# Swapping side chains on a minibinder for a bacterial carrier domain

The starting design was an 83-residue helical minibinder, set against a bacterial carrier domain-containing protein.

Target sequence: MKEEIKKMLEDILPLVDFDSDFLFSELDSLGITAILMTLSKAYDVDLEPTDVTPRNFRNLDSLVALVKSKQSVNGK

Starting design: SNMKEYMKGLSPKERKRVELEEELKAAKGLIIMFKNKMKILKKAFKKGLVNKKEYKRKFKAYEKAEKVNKKYYKETKKKLENL

Co-folded model of the target and the binder:
Amino acid sequence: MKEEIKKMLEDILPLVDFDSDFLFSELDSLGITAILMTLSKAYDVDLEPTDVTPRNFRNLDSLVALVKSKQSVNGK
Amino acid sequence: SNMKEYMKGLSPKERKRVELEEELKAAKGLIIMFKNKMKILKKAFKKGLVNKKEYKRKFKAYEKAEKVNKKYYKETKKKLENL
């Protein structure tokens, strides 16, 4: 899942370093919106504005964990 | 990256301080972002581009997101003070 997400996000945001330990410093409002929409569509989950926090957007592993947490809510 | 190299030279306490400072910056930026989204949404509603039901739904979501990040900012600042 992590490598799939990384490749997908690199395709839409090619200038962002998704290996960064401080990913949120690489993102602006458009980048954050693009990530939410792309991951929501790809994994059929509802990523909402309240999910946009420094913890959830800290690094790639945090984004993967957020997606996985939403998949568990969808009844697995 | 240059940040990763810089972090290698720090003690655990110094690393935690940098991490918390970066989280403060992120939380502040997100507060501003959601405030701006509410402002844009209000303009769109006044122009008739969004109906009342959708306006109320999105405004509530952005307002809640702003509040979540204000709480994050306050908690992170407290962690820095106690570091």

The binder's second helix lay across the target from Phe22 and Phe24 to Ser29, Ile32 and Thr33. Along with the third helix, it also covered the target's stretch from Pro49 to Arg55, while Met3 and Met7 of the first helix rested on target Phe22.

Nothing was measured in a lab, so every structure and outcome here is a computed prediction. Each round made one swap in the template, meaning the best design up to that point.

## Round 1: glutamate 23 to tryptophan

Binder Glu23, in the second helix, lay against target Pro54 and formed a salt bridge with Arg58. The binder bearing tryptophan was predicted to underperform the template by a wide margin. It had no reliable placement on the target. Losing the charge pair while adding a bulky ring was probably too much for this spot.

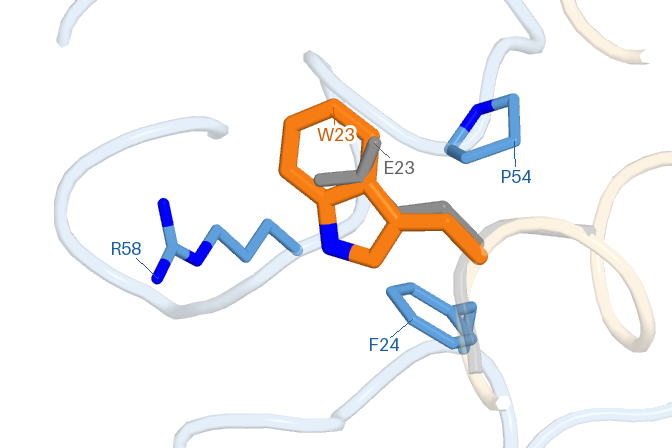
Glutamate 23 to tryptophan near target Phe24, Pro54 and Arg58, with the old side chain gray, the new one orange and target residues blue. Only one of the repeated predictions is pictured each time, with dashes for its possible hydrogen bonds; some don't hold up in repeat predictions, and the text doesn't count them.

## Round 2: asparagine 69 to arginine

Binder Asn69, in the third helix, hydrogen-bonded to the backbone of target Val52. When arginine was introduced, predicted binding weakened sharply. No trustworthy complex emerged. A backbone hydrogen bond needs the right distance, and arginine was likely too long to stand in.

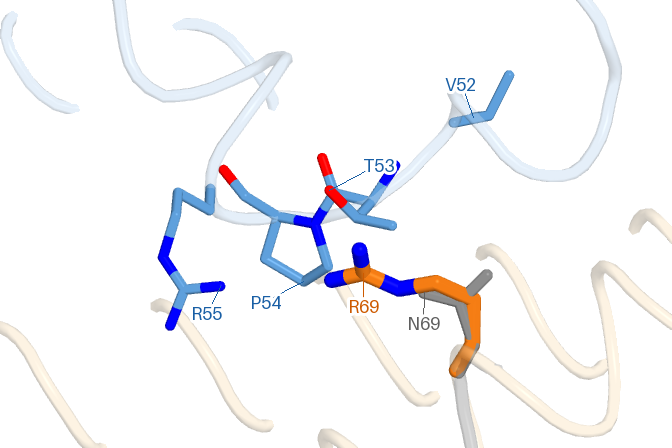
Asparagine 69 to arginine, overlaid on the earlier design's pose, with target Val52, Thr53, Pro54 and Arg55.

## Round 3: asparagine 69 to tyrosine

Tyrosine was next to replace Asn69 and its bond to the target's Val52 backbone. Relative to the template, this made a far poorer predicted binder. The docking was again uncertain. Both replacements can donate hydrogen bonds, so asparagine's compact size probably mattered too.

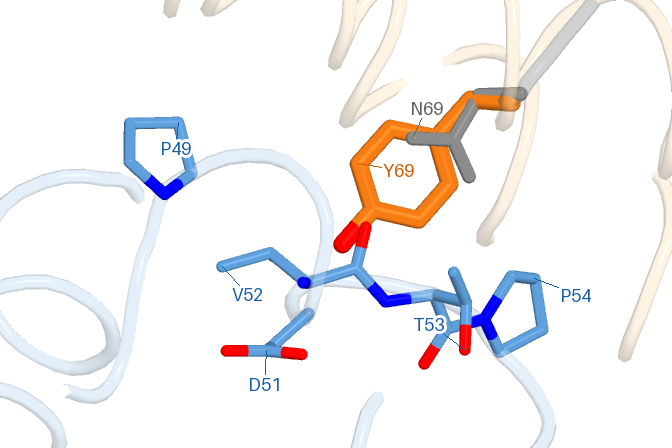
Asparagine 69 to tyrosine, overlaid on the earlier design's pose, with target Pro49, Asp51, Val52, Thr53 and Pro54.

## Round 4: lysine 37 to phenylalanine

Binder Lys37, in the second helix, hydrogen-bonded to target Thr33. The phenylalanine mutant was expected to bind more avidly than the template, and it became the new template. The hydrogen bond was gone, and the ring sat against target Ser29. Covering that helix surface may have been worth more than a bond from a flexible lysine that water could equally satisfy.

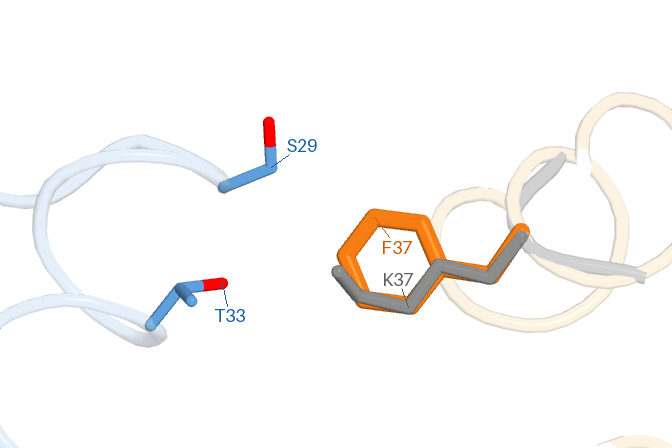
Lysine 37 to phenylalanine, with target Ser29 and Thr33.

## Round 5: tyrosine 72 to leucine

Binder Tyr72, in the third helix, leaned on target Pro54 and Arg55 and hydrogen-bonded to the Arg55 backbone. With leucine in place, the binder was predicted to hold more loosely, so tyrosine stayed. Leu72 reached only target Thr53, and binder Met7 lost its contact with target Phe22. Leucine apparently could replace neither the ring's reach nor its hydroxyl.

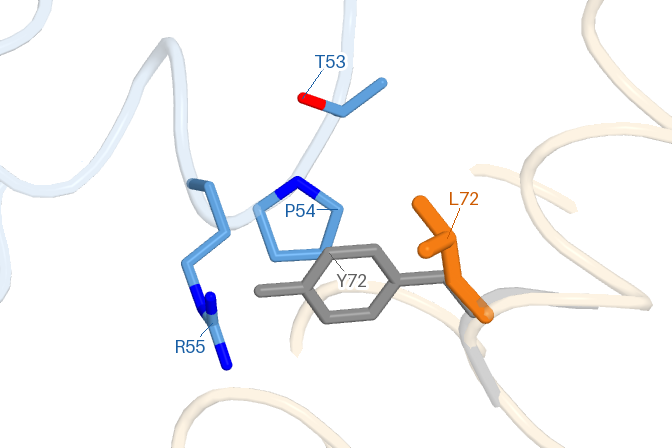
Tyrosine 72 to leucine, with target Thr53, Pro54 and Arg55.

## Round 6: valine 68 to tyrosine

Binder Val68, in the third helix, only grazed target Thr50 and Thr53. The binder bearing tyrosine underperformed the template in the prediction. Tyr68 did settle against Thr53, and binder Leu30 picked up target Phe24. However, binder Glu22 lost Phe24 and binder Glu23 lost Pro54, suggesting that the ring fitted at the cost of shifting the second helix.

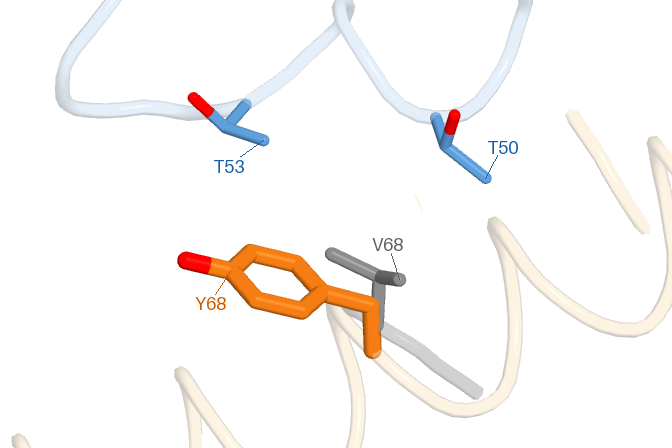
Valine 68 to tyrosine, with target Thr50 and Thr53.

## Round 7: alanine 65 to methionine

Binder Ala65, in the third helix, nestled against target Pro49 and Thr50. When methionine went in, modelled binding was greatly weakened. The complex could not be placed with confidence. The helix likely ran so close to the target here that little more than a methyl group fitted.

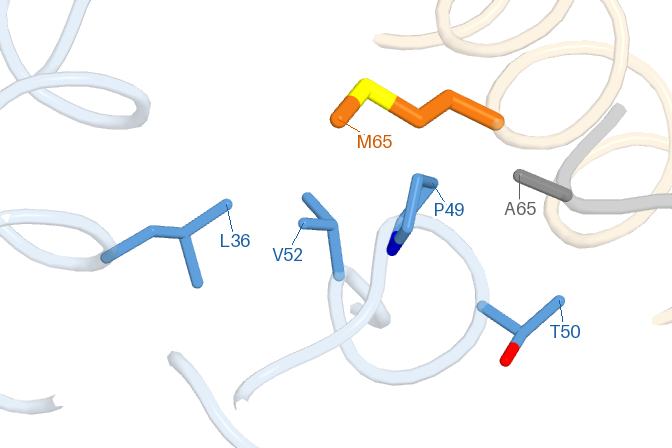
Alanine 65 to methionine, with target Leu36, Pro49, Thr50 and Val52.

## Round 8: glutamate 23 to methionine

This swap returned to binder Glu23, the partner of target Pro54 and Arg58. Methionine made a poorer predicted binder than the template. Met23 still touched Pro54, but the salt bridge was gone, as was binder Tyr72's bond to the target's Arg55 backbone. Both uncharged replacements had cost something, which pointed to the charge pair, with tryptophan's bulk perhaps explaining its larger drop.

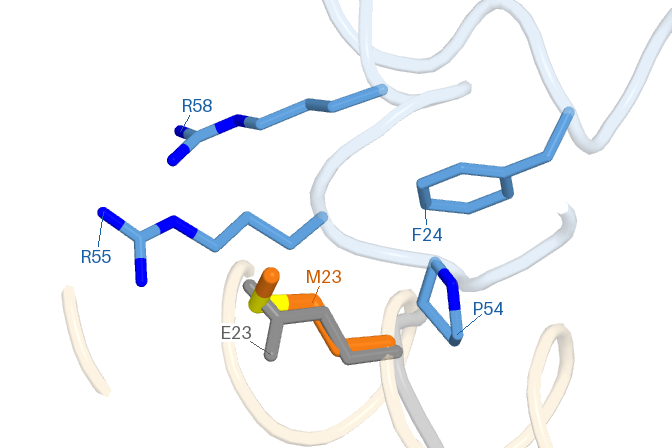
Glutamate 23 to methionine, with target Phe24, Pro54, Arg55 and Arg58.

## Round 9: alanine 27 to leucine

Binder Ala27, in the second helix, just brushed target Pro54. The leucine mutant was expected to bind much less avidly than the template. No dependable binding arrangement was found. Alanine's light contact may have marked a gap too narrow for a branched side chain.

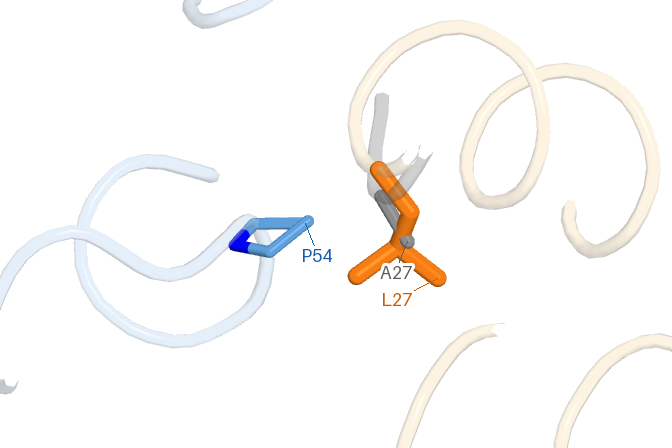
Alanine 27 to leucine, with target Pro54.

## Round 10: lysine 8 to alanine

Binder Lys8, in the first helix, had no consistent contact with the target. With alanine there, the binder was predicted to hold about as before, and the template stood. Ala8 also stayed clear of the target, which probably explained the tolerance. Target Phe24 traded a contact with binder Glu22 for one with Leu30.

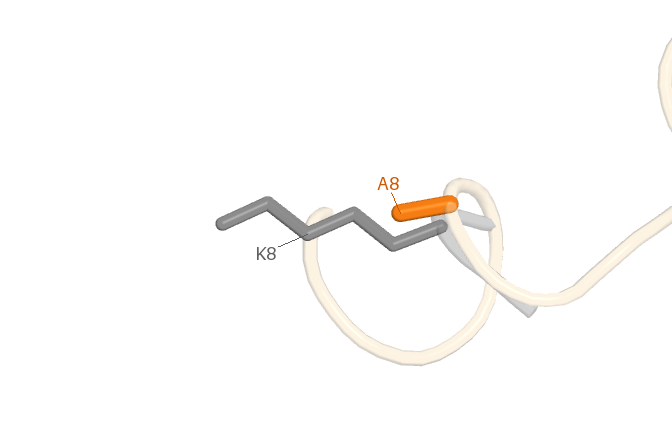
Lysine 8 to alanine, with no target residue near enough to draw.

## Round 11: glutamate 22 to valine

In the template, binder Glu22 of the second helix lay along target Phe22 and Phe24 and hydrogen-bonded to Ser25. The binder bearing valine was predicted to fall short of the template. Val22 kept only Phe22, probably being too short to reach further. Binder Leu30 gained target Phe24, but binder Glu19 lost a salt bridge to target Arg58.

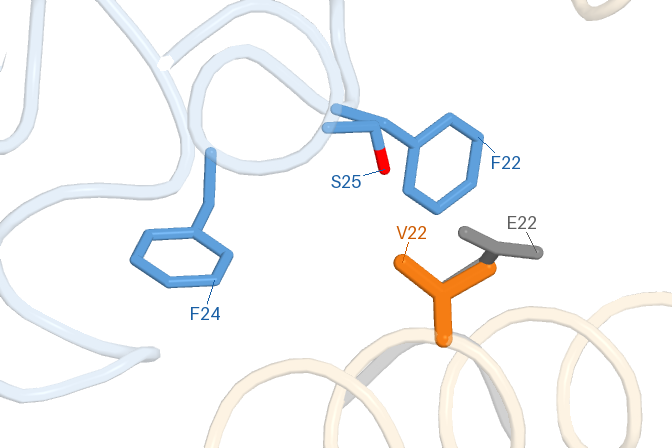
Glutamate 22 to valine, with target Phe22, Phe24 and Ser25.

## Round 12: leucine 30 to phenylalanine

Binder Leu30, midway along the second helix, rested on target Val52, Thr53 and Pro54. When phenylalanine was introduced, predicted binding improved, and this design became the template. Phe30 kept those partners and added target Ile32, so the larger ring seemed to fill a mostly nonpolar hollow more completely. Binder Val18 also met target Phe22, although the bridge from binder Glu19 to target Arg58 disappeared.

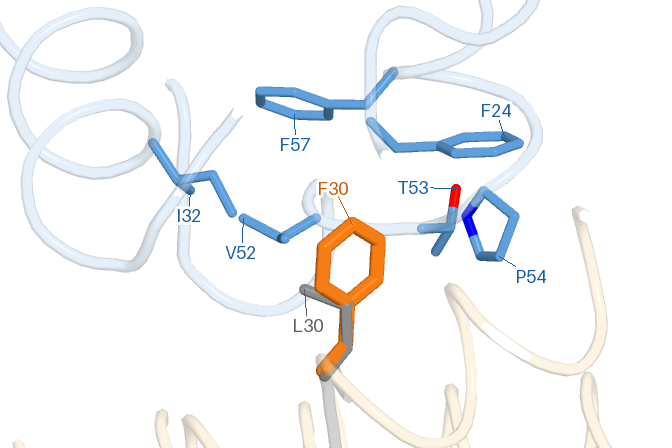
Leucine 30 to phenylalanine, with target Phe24, Ile32, Val52, Thr53, Pro54 and Phe57.

## Round 13: alanine 65 to phenylalanine

Binder Ala65 still faced target Pro49 and Thr50. Relative to the template, phenylalanine made a much poorer predicted binder. Its position on the target was unresolved. A rigid ring presumably met the same lack of room as flexible methionine.

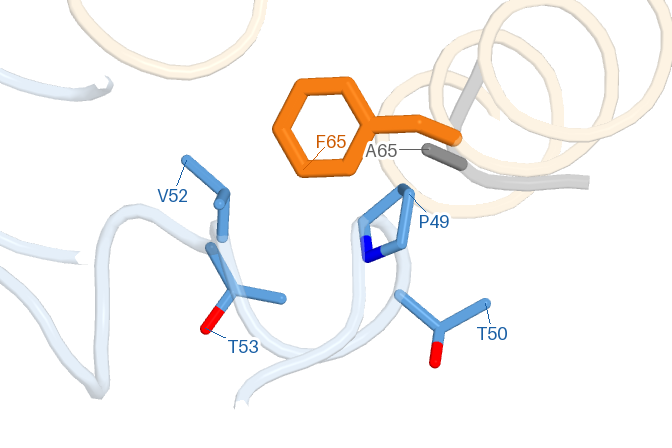
Alanine 65 to phenylalanine, with target Pro49, Thr50, Val52 and Thr53.

## Round 14: glutamate 22 to aspartate

Aspartate kept the charge of binder Glu22, which touched target Phe22, Phe24 and Ser25, but was one carbon shorter. This mutant was expected to bind less avidly than the template. Like valine, Asp22 reached only Phe22, so charge apparently could not make up for length. Binder Lys4 also lost its hydrogen bond to the target's Asp19 backbone, and binder Val18 left target Phe22.

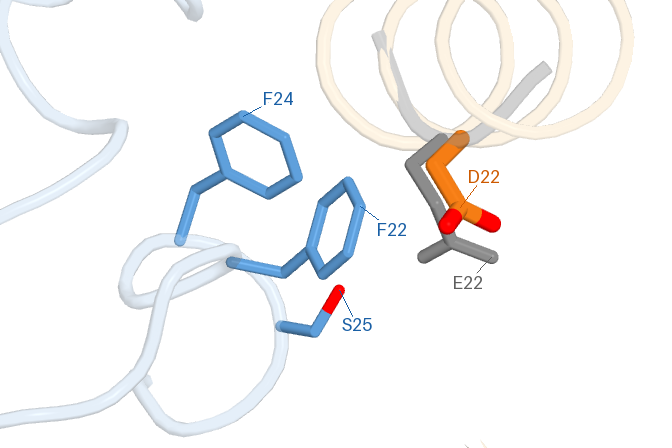
Glutamate 22 to aspartate, with target Phe22, Phe24 and Ser25.

## Round 15: glutamate 22 to glutamine

Glutamine kept the length of binder Glu22, which spanned target Phe22, Phe24 and Ser25, but dropped the charge. The variant was predicted to bind much as before, and the template was unchanged. Gln22 preserved both ring contacts and the Ser25 hydrogen bond, suggesting that the charge was dispensable.

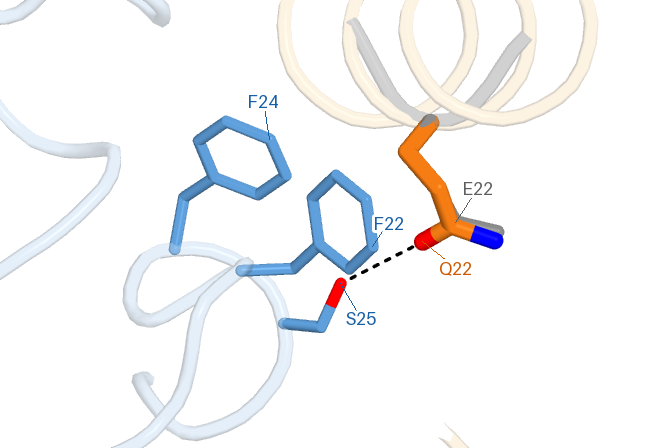
Glutamate 22 to glutamine, with target Phe22, Phe24 and Ser25.

## Round 16: glutamate 22 to methionine

Methionine offered a long, nonpolar substitute for binder Glu22 beside target Phe22, Phe24 and Ser25. The binder bearing it performed like the template in the prediction, and glutamate stayed. Met22 covered both rings without bonding to Ser25, while binder Val18 lost target Phe22. Across the swaps at this position, reaching Phe24 best separated the tolerated residues from the costly ones.

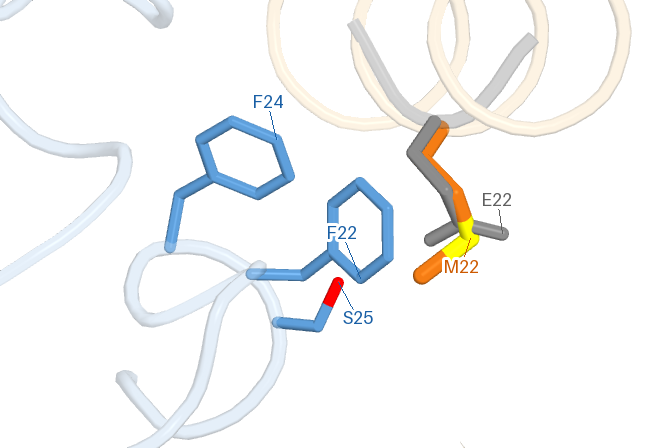
Glutamate 22 to methionine, with target Phe22, Phe24 and Ser25.

## Round 17: alanine 65 to leucine

Leucine took the place of binder Ala65 against target Pro49 and Thr50. Once it was introduced, computed binding was severely weakened. There was again no credible docked structure. Flexible, aromatic and branched replacements had all fared alike, making size the likeliest cause.

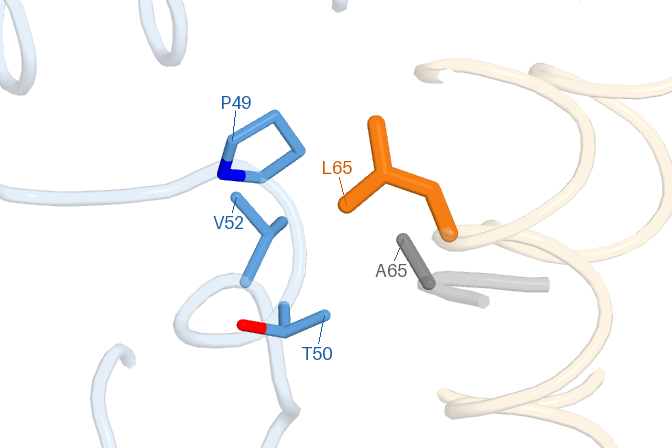
Alanine 65 to leucine, with target Pro49, Thr50 and Val52.

## Round 18: phenylalanine 30 to valine

Binder Phe30 bridged target Ile32, Val52, Thr53 and Pro54. Relative to the template, valine made a far poorer predicted binder. Val30 retained only Val52. Binder Lys4, Val18 and Glu22 also lost their respective links to target Asp19, Phe22 and Ser25. The trend from valine through leucine to phenylalanine suggested that filling this hollow steadied the wider interface.

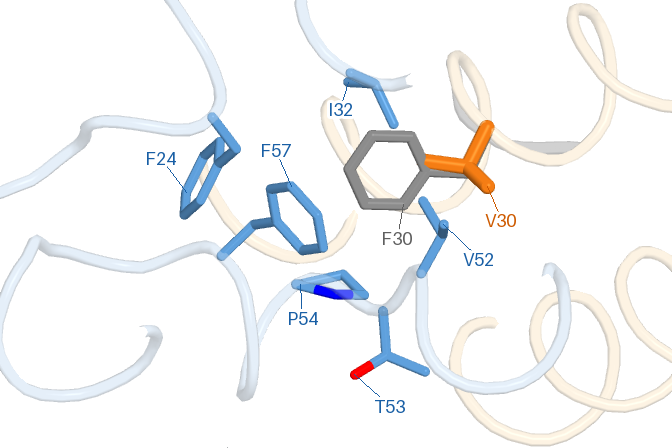
Phenylalanine 30 to valine, with target Phe24, Ile32, Val52, Thr53, Pro54 and Phe57.

## Round 19: serine 11 to threonine

Binder Ser11, in the loop after the first helix, made no lasting contact with the target. The threonine mutant was expected to bind about as well as the template, and it was not carried forward. Thr11 likewise stayed off the target. The salt bridge from binder Glu19 to target Arg58 reappeared without a clear benefit.

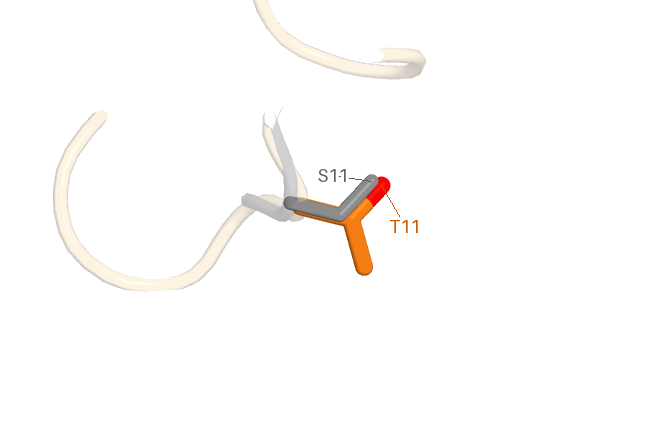
Serine 11 to threonine, with no target residue near enough to draw.

## The resulting design and what the target favors

The best design came from round 12 and combined lysine 37 to phenylalanine with leucine 30 to phenylalanine. It was predicted to bind far better than the start, with a confidently modelled interface.

Final design: SNMKEYMKGLSPKERKRVELEEELKAAKGFIIMFKNFMKILKKAFKKGLVNKKEYKRKFKAYEKAEKVNKKYYKETKKKLENL

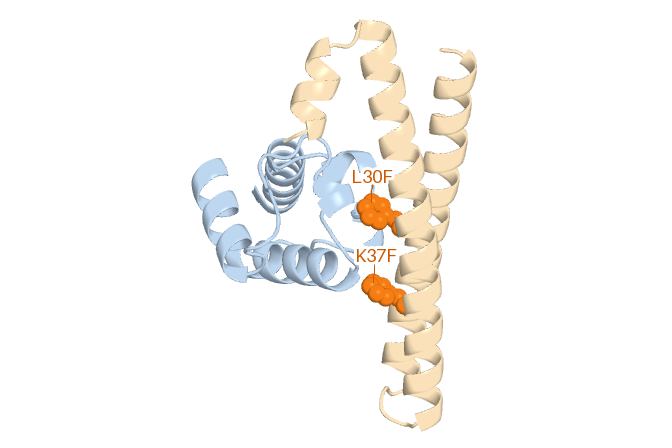
The whole final complex, with the target pale blue, the binder pale orange and the side chains changed from the start as orange spheres.

The predictions favored phenylalanine at binder position 30, filling the space among target Ile32, Val52, Thr53 and Pro54, and another at 37 against target Ser29. Position 22 did best with a side chain long enough to reach target Phe24, whether glutamate, glutamine or methionine. The preferred polar anchors were binder Glu23 paired with target Arg58, Asn69 bonded to the target's Val52 backbone, and Tyr72 bonded to its Arg55 backbone. Binder Met3, Met7, Ala26, Met33 and Phe34 supplied further packing but were never varied, while the swaps at 8 and 11, off the interface, made little difference.

The predictions argued against shortening binder positions 22 or 30, removing the charge at 23, or trading Tyr72 for leucine. They also disfavored added bulk at 27, 65, 68 and 69, where the binder faced the target's Pro49 to Pro54 stretch and small side chains appeared to let the helices sit close.